A binder for this site must cover a mixed surface: aromatic and histidine side chains project from a helix, next to aliphatic groups on strands and a rim of polar loops. Burying the greasy parts pays only if the shapes fit and polar groups are not stranded without water or a partner. The target is the Activator of Hsp90 ATPase homologue 1/2-like C-terminal domain-containing protein from Chitinophaga parva.

Target sequence: MTMEVFSLQKRIAINASPAVIWEALTVPAVMQRWIVDVPVQIIITPRCGGQLQFSGDLHGIPFNNHGEILHWKPEQFVQYTYWSSLSQQADVPEHYARISFRLDEPGHLHFAQENILTAPTYHHFNYYWNTALGLIKKVCEEPVQ

The starting design is a 94-residue minibinder: MRVRSDDDDDLDEDAEEELRELYRVVKDAYEILQGSDNPEPKEEGEELVREFVEAVREFGRDLDDLRDAPSPSQAIFAYAMRLVKLAKKELKGV

Backbone model:
Amino acid sequence: MTMEVFSLQKRIAINASPAVIWEALTVPAVMQRWIVDVPVQIIITPRCGGQLQFSGDLHGIPFNNHGEILHWKPEQFVQYTYWSSLSQQADVPEHYARISFRLDEPGHLHFAQENILTAPTYHHFNYYWNTALGLIKKVCEEPVQ
Amino acid sequence: MRVRSDDDDDLDEDAEEELRELYRVVKDAYEILQGSDNPEPKEEGEELVREFVEAVREFGRDLDDLRDAPSPSQAIFAYAMRLVKLAKKELKGV
């Protein structure tokens, strides 16, 4: 049986230092401003092998999402696995996406999401990340933090 | 203040592409459920379609309000995926 998988890659210009961008990507209080429009409990252990947890209630839809940090290079690169209860896919490793953020190009943020298993999920994340990356840019470029 | 991009038409196009795809899969899933001999998946499917439609309506309001959040489509996606999962279970039961 041949399975088609999808991936997303996006690049956005952000007029901010790597430290500011890294904070927006990894500090829960800042992540609250771009991840979703409802309160989210965010747990992140900031190291390779560290755990990620996102939980909350999306307008009556409870969610519990988790991941594991695969790479953690402050101000340069973070990659983690990601599984969402909203996807309705079984919570098994072959269903986990991989999300990456890379800051090695000055003034830019590179995003990737790999192992997207269906076209509806691909189109959802294509819209989601265009929006979320724009908010990350806004948060990073604000004159007052 | 608008922050998604310098071109709001690009964001609207992405939202329209997601909605078009989600409507397609919801329609396909609902048709499978309506073909079932079992009333329970039919009733559950009808409820999920109502919830999906309400989520789409709320998303349209959020776009009109120019909210600074990426989240409105997530509820739409969640209900669509519940429908797809329910339809897959029904096909396997055949």

All structures and binding changes here are computed, and none has been checked by experiment. Each variant is made from, and compared with, the best design so far, called the incumbent. Substitutions are always in the binder.

Scoring R67->L suggests essentially unchanged binding to the target. Neither side chain at this loop position makes a steady contact, which may be why removing the charge matters little here. The starting design remains the incumbent.

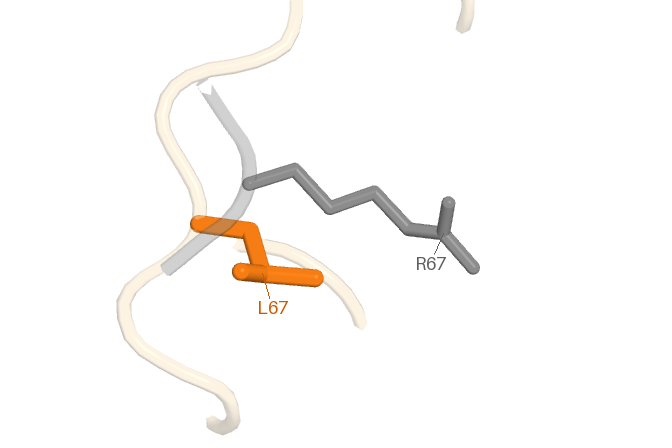
R67->L, with no target residue near enough to draw; close-ups show the old side chain in gray, the new one in orange and target residues in blue. Each close-up shows one of several predicted models, with close polar atoms joined by dashes; the discussion ignores those that don't recur across predictions.

The E21->F variant is predicted to be a weaker binder than the incumbent. In helix 1, glutamate lies against the target's A119, P120 and H123. Phenylalanine keeps A119 and H123 but loses P120, perhaps because its rigid ring cannot settle there. Binder E17 picks up H123, apparently without compensating.

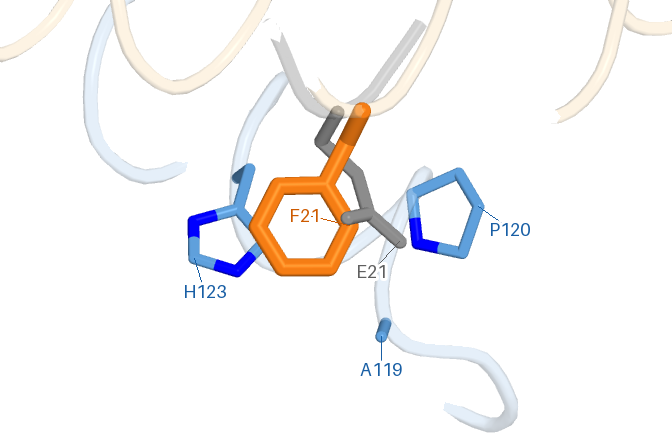
E21->F beside target A119, P120 and H123.

The variant with V3->Q and E18->Q, set against the incumbent, is a far weaker binder in the model. Glutamine at loop position 3 gives up valine's packing on target L135 and K138. In helix 1, Q18 keeps the hydrogen bond to target H124 and adds Y127, while binder F59 shifts from Y127 to target H59. The lost hydrophobic contact is a plausible cause, but the substitutions are not separated.

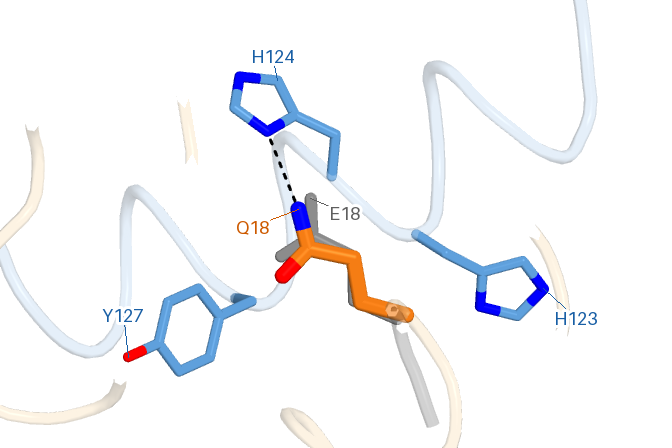
E18->Q with target H123, H124 and Y127.

Scoring F77->E suggests much poorer binding. From helix 3, phenylalanine rests against target S87, T121 and H124; with glutamate, the binder cannot be placed reliably. A carboxylate probably covers this surface poorly and is costly to pull out of water.

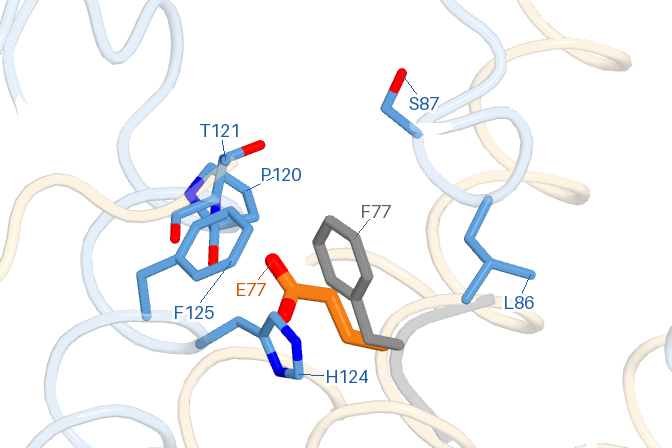
F77->E, overlaid on the earlier pose, near target S87, T121 and H124.

The A75->V variant is predicted to be a stronger binder. Alanine in helix 3 touches only target L58, whereas valine also reaches H59 and I61. Its extra methyl groups seem to fill spare room on this largely aliphatic patch. This variant becomes the incumbent.

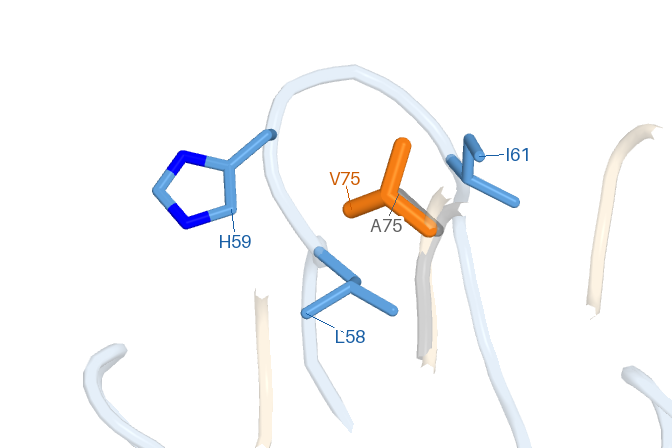
A75->V with target L58, H59 and I61.

Set against that design, the variant with L66->I and A78->I is computed to bind more weakly. Loop residue I66 only grazes target Y127, and I78 in helix 3 meets the same I61 and L86 as alanine did. Binder E21 loses target A119, and binder M81 loses target S87. The added bulk may nudge the helices away, though either substitution could be responsible.

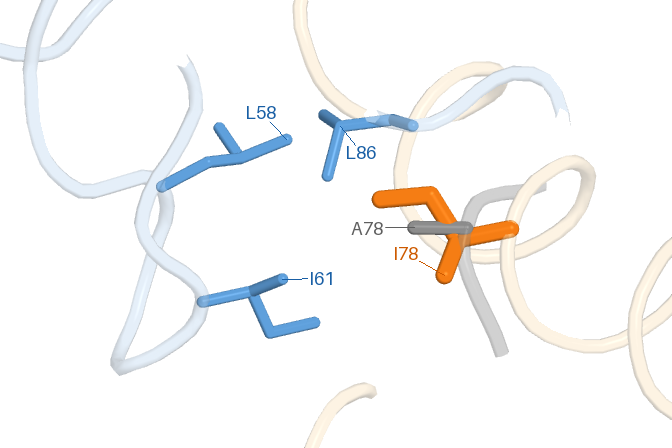
A78->I with target L58, I61 and L86.

Scoring E18->F suggests about the same binding. The ring still lies on target H123 and H124 but cannot keep glutamate's hydrogen bond to H124. Aromatic packing, or a new bond from the backbone of binder L63 to target Y127, may balance the loss. E18 stays.

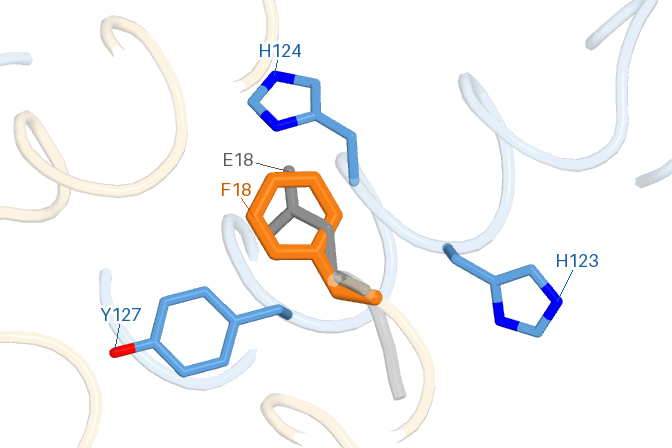
E18->F with target H123, H124 and Y127.

The variant combining E21->R and R67->K is a weaker binder than the incumbent, by prediction. R21 keeps target H123 but leaves A119 and P120, while K67 just brushes Y127 and T131. Along helix 1, binder D14 loses its hydrogen bonds to target N126 and N130.

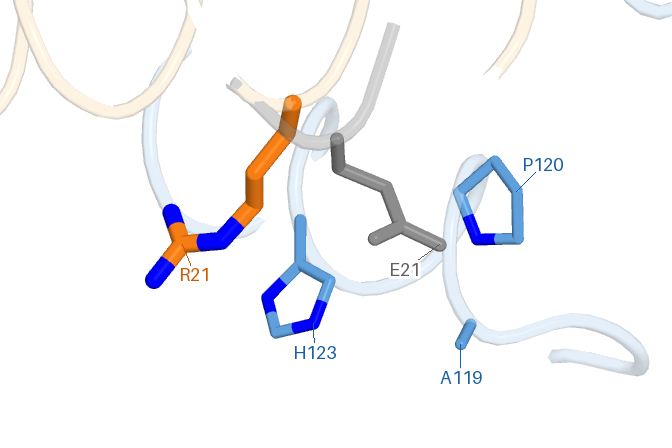
E21->R, from the double variant, with target A119, P120 and H123.

E21->R alone, set against the incumbent, gives a far weaker predicted binder. Arginine again touches only target H123; binder D14 loses its bond to N126, and binder E18 its packing on H124. The long cationic side chain seems to unsettle its helix. Lysine at 67 may have softened the effect in the pair, though the contacts do not show how.

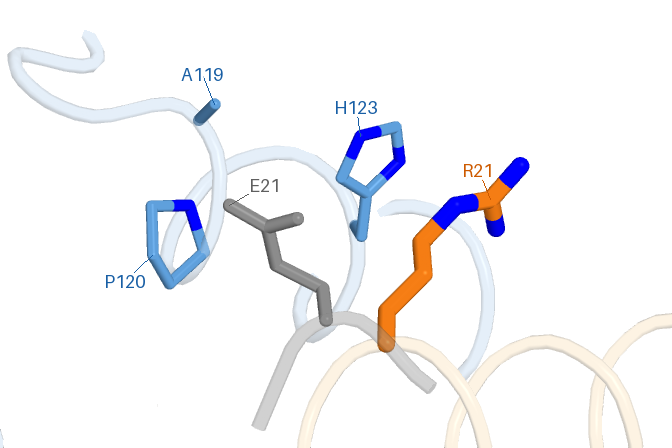
E21->R alone, with target A119, P120 and H123.

Scoring E21->N suggests poorer binding. Asparagine keeps target H123 and hydrogen-bonds to the backbone of P120, but no longer packs on P120 or A119. Binder L11 and D14 also lose their hold on target N130. Phenylalanine, arginine and asparagine all give up packing on the proline, which hints that this contact helps seat helix 1.

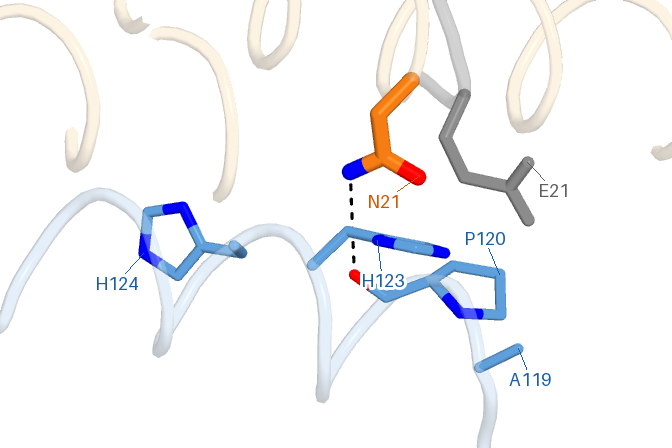
E21->N with target A119, P120, H123 and H124.

The E17->N variant is modelled as no different from the incumbent in binding. Either side chain only skims target H123 from helix 1. Binder L11 loses target N130 and binder D14 its bond to N126, so those losses need not carry a penalty. E17 is kept.

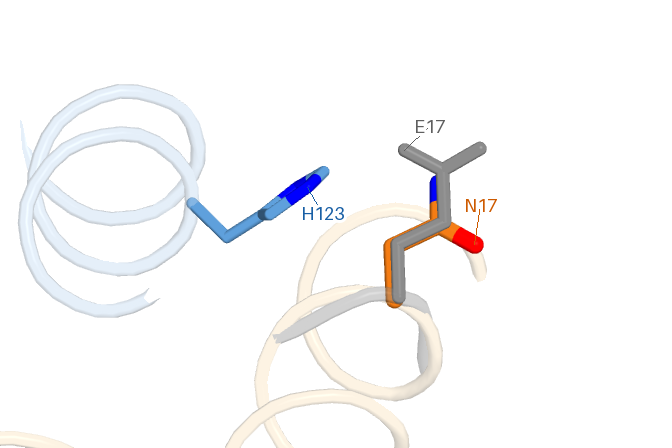
E17->N beside target H123.

The P70->A variant, set against the incumbent, is an equivalent binder in the prediction. At the start of helix 3, proline covers target Y128, T131, A132 and L135; alanine keeps only Y128 and T131. A new hydrogen bond from binder S73 to target H124 may offset this. Proline stays.

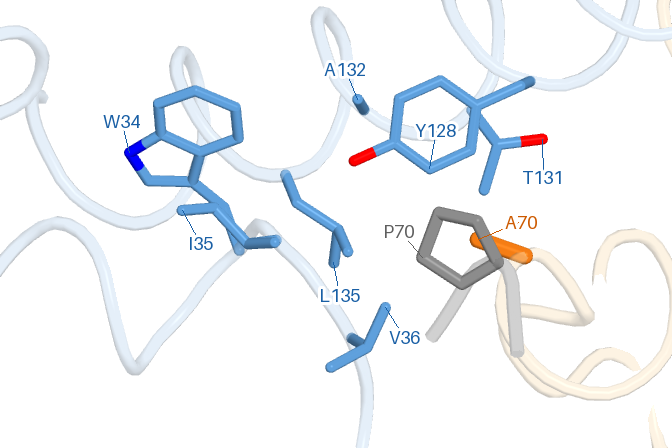
P70->A with target Y128, T131, A132 and L135.

Scoring E21->V together with F77->W suggests better binding. Valine drops target A119 but keeps P120 and H123. Tryptophan retains phenylalanine's partners, extends to target L86 and F125, and hydrogen-bonds to T121, as its indole NH allows. Binder D68 also gains a salt bridge with target K138. The larger ring is an appealing explanation, but neither substitution is tested alone. Both enter the incumbent.

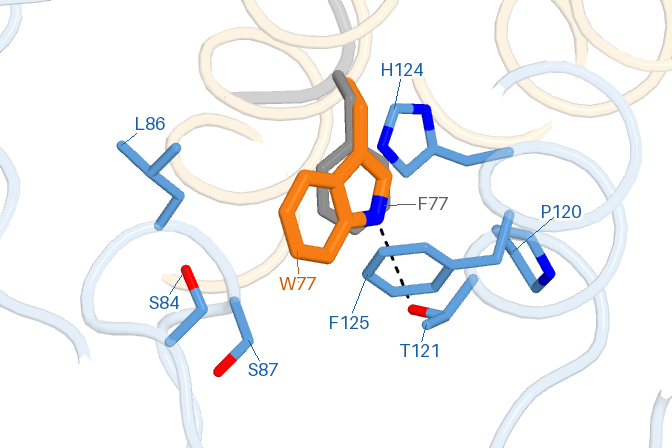
F77->W with target L86, S87, T121, H124 and F125.

The D68->R variant is predicted to be a stronger binder than this incumbent. The loop gives up its salt bridge with target K138, and arginine makes only glancing contact with Y127 and T131. Binder P70 meanwhile trades target T131 for V36. The loop may let helix 3 sit differently, but the contacts do not clearly explain the gain. R68 is carried forward.

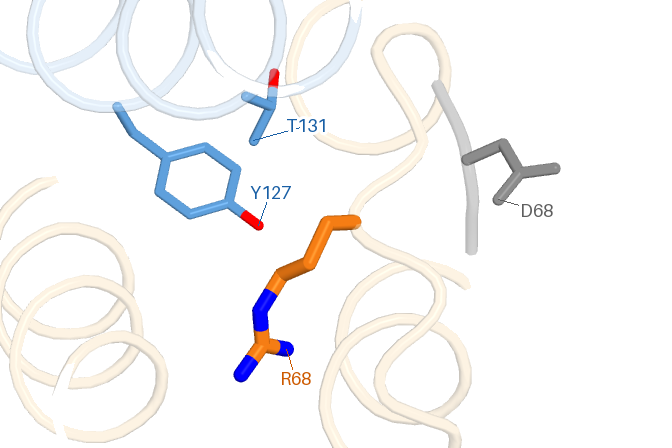
D68->R, with the old binder overlaid on the new pose, near target Y127 and T131.

The variant with R67->L and P70->A, set against the new incumbent, is computed to be a far weaker binder. R67 has no steady partner, while P70 now lies against target I35, V36, D37, Y128 and L135. With both replaced, no dependable pose emerges, although each substitution was tolerated in an earlier background.

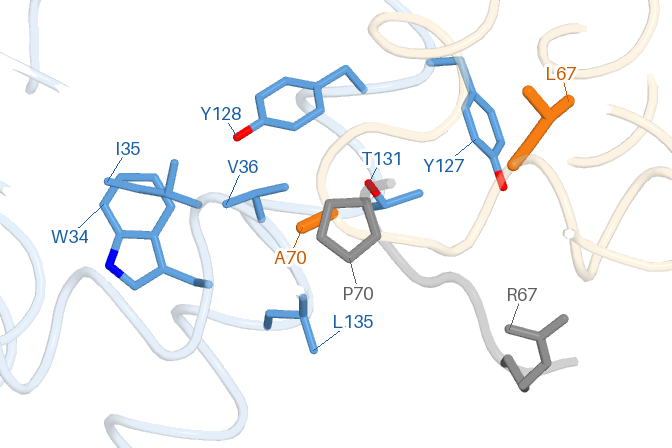
R67->L and P70->A, overlaid on the earlier pose, near target I35, V36, Y128 and L135.

Scoring R67->L alone suggests much poorer binding, again without a trustworthy pose. It is therefore enough to account for the pair's result. Direct contacts offer no reason; perhaps the loop, now carrying R68, depends on R67 for its shape.

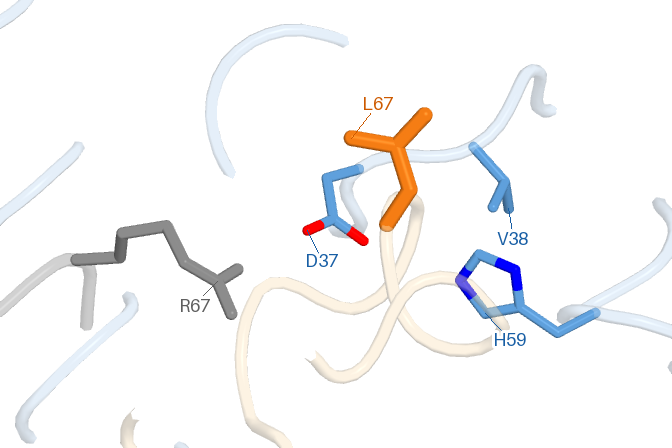
R67->L, overlaid on the earlier pose, near target D37, V38 and H59.

The E17->K variant is predicted to bind about as well as the incumbent. Both side chains lie against target H123. Indifference to charge reversal suggests a peripheral contact made mostly by their methylene groups. E17 remains.

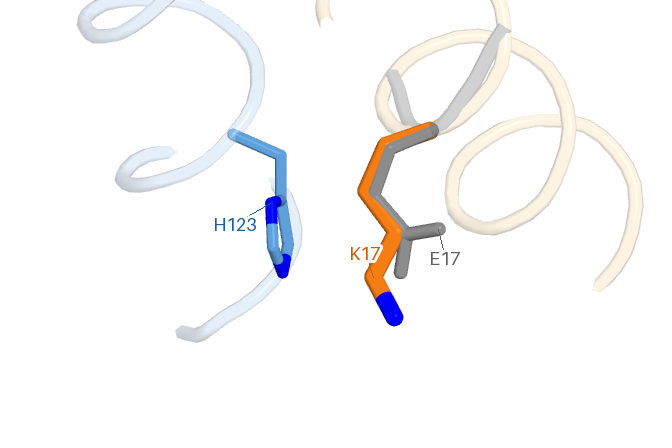
E17->K beside target H123.

The P70->A variant, set against the incumbent, is a weaker binder in the model. Alanine keeps target Y128 and gains T131, but abandons I35, V36, D37 and L135, and binder L63 leaves target Y127. Proline probably matters more than before because it now also reaches the target's loop.

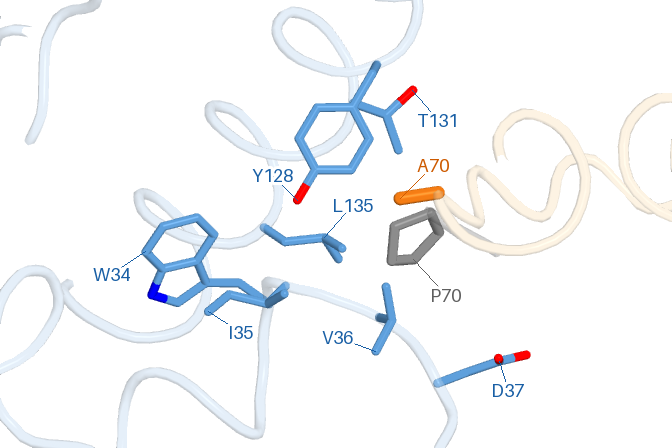
P70->A with target I35, V36, D37, Y128, T131 and L135.

Scoring W77->Q suggests far poorer binding, and the binder finds no reliable placement. Glutamine can donate a hydrogen bond but cannot reproduce the indole's broad contact with target L86, S87, T121, H124 and F125. Together with the glutamate result, this points to a need for a large, mostly nonpolar surface.

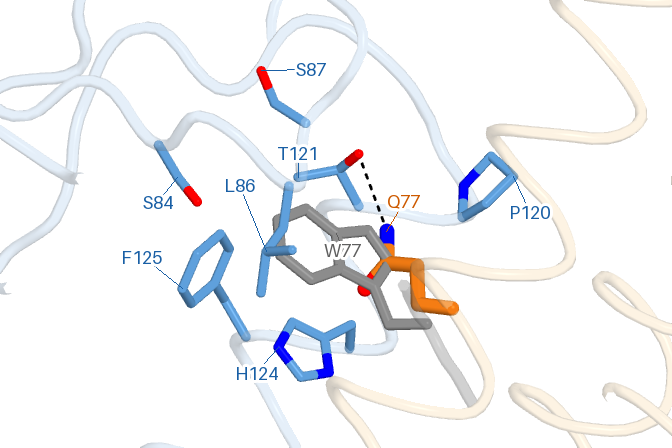
W77->Q, overlaid on the earlier pose, near target L86, S87, T121, H124 and F125.

The best design overall carries E21->V, D68->R, A75->V and F77->W. It is predicted to bind far better than the start, and its interface is modelled with confidence.

Final sequence: MRVRSDDDDDLDEDAEEELRVLYRVVKDAYEILQGSDNPEPKEEGEELVREFVEAVREFGRDLDDLRRAPSPSQVIWAYAMRLVKLAKKELKGV

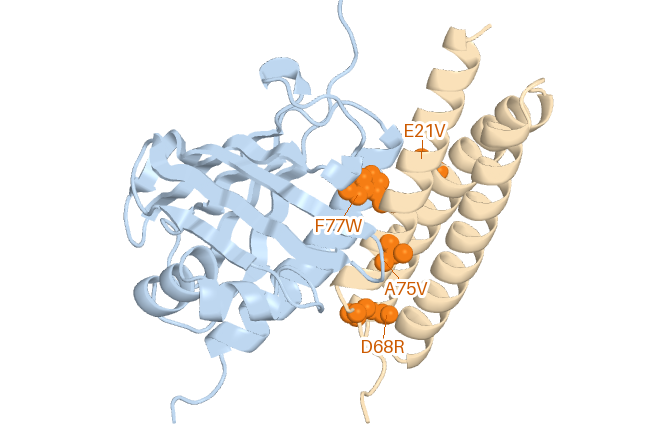
The final complex, with the target pale blue, the binder pale orange and side chains that differ from the start as orange spheres.

The predictions favor a binder anchored by helix 3. Position 77 wants a large aromatic against target L86, T121, H124 and F125, rather than glutamate or glutamine. Position 75 suits a small branched hydrophobe beside target L58 and H59, and position 70 a proline between the target's V36 loop and Y128. Alanine is the safer choice at 78, although isoleucine was tried only in a pair.

On helix 1, the predictions favor a side chain at 21 that packs on target P120 and H123, as valine does, and disfavor phenylalanine, arginine and asparagine. Binder D14 and E18 supply hydrogen bonds to target N126, N130 and H124, but 18 also accepts phenylalanine, and 17 tolerates varied polar residues. Changing V3 and E18 to glutamine together is best avoided. In the loop before helix 3, the final design is favored with arginine at both 67 and 68, despite their scant contact with the target; leucine at 67, harmless at first, is predicted to be very costly in this setting.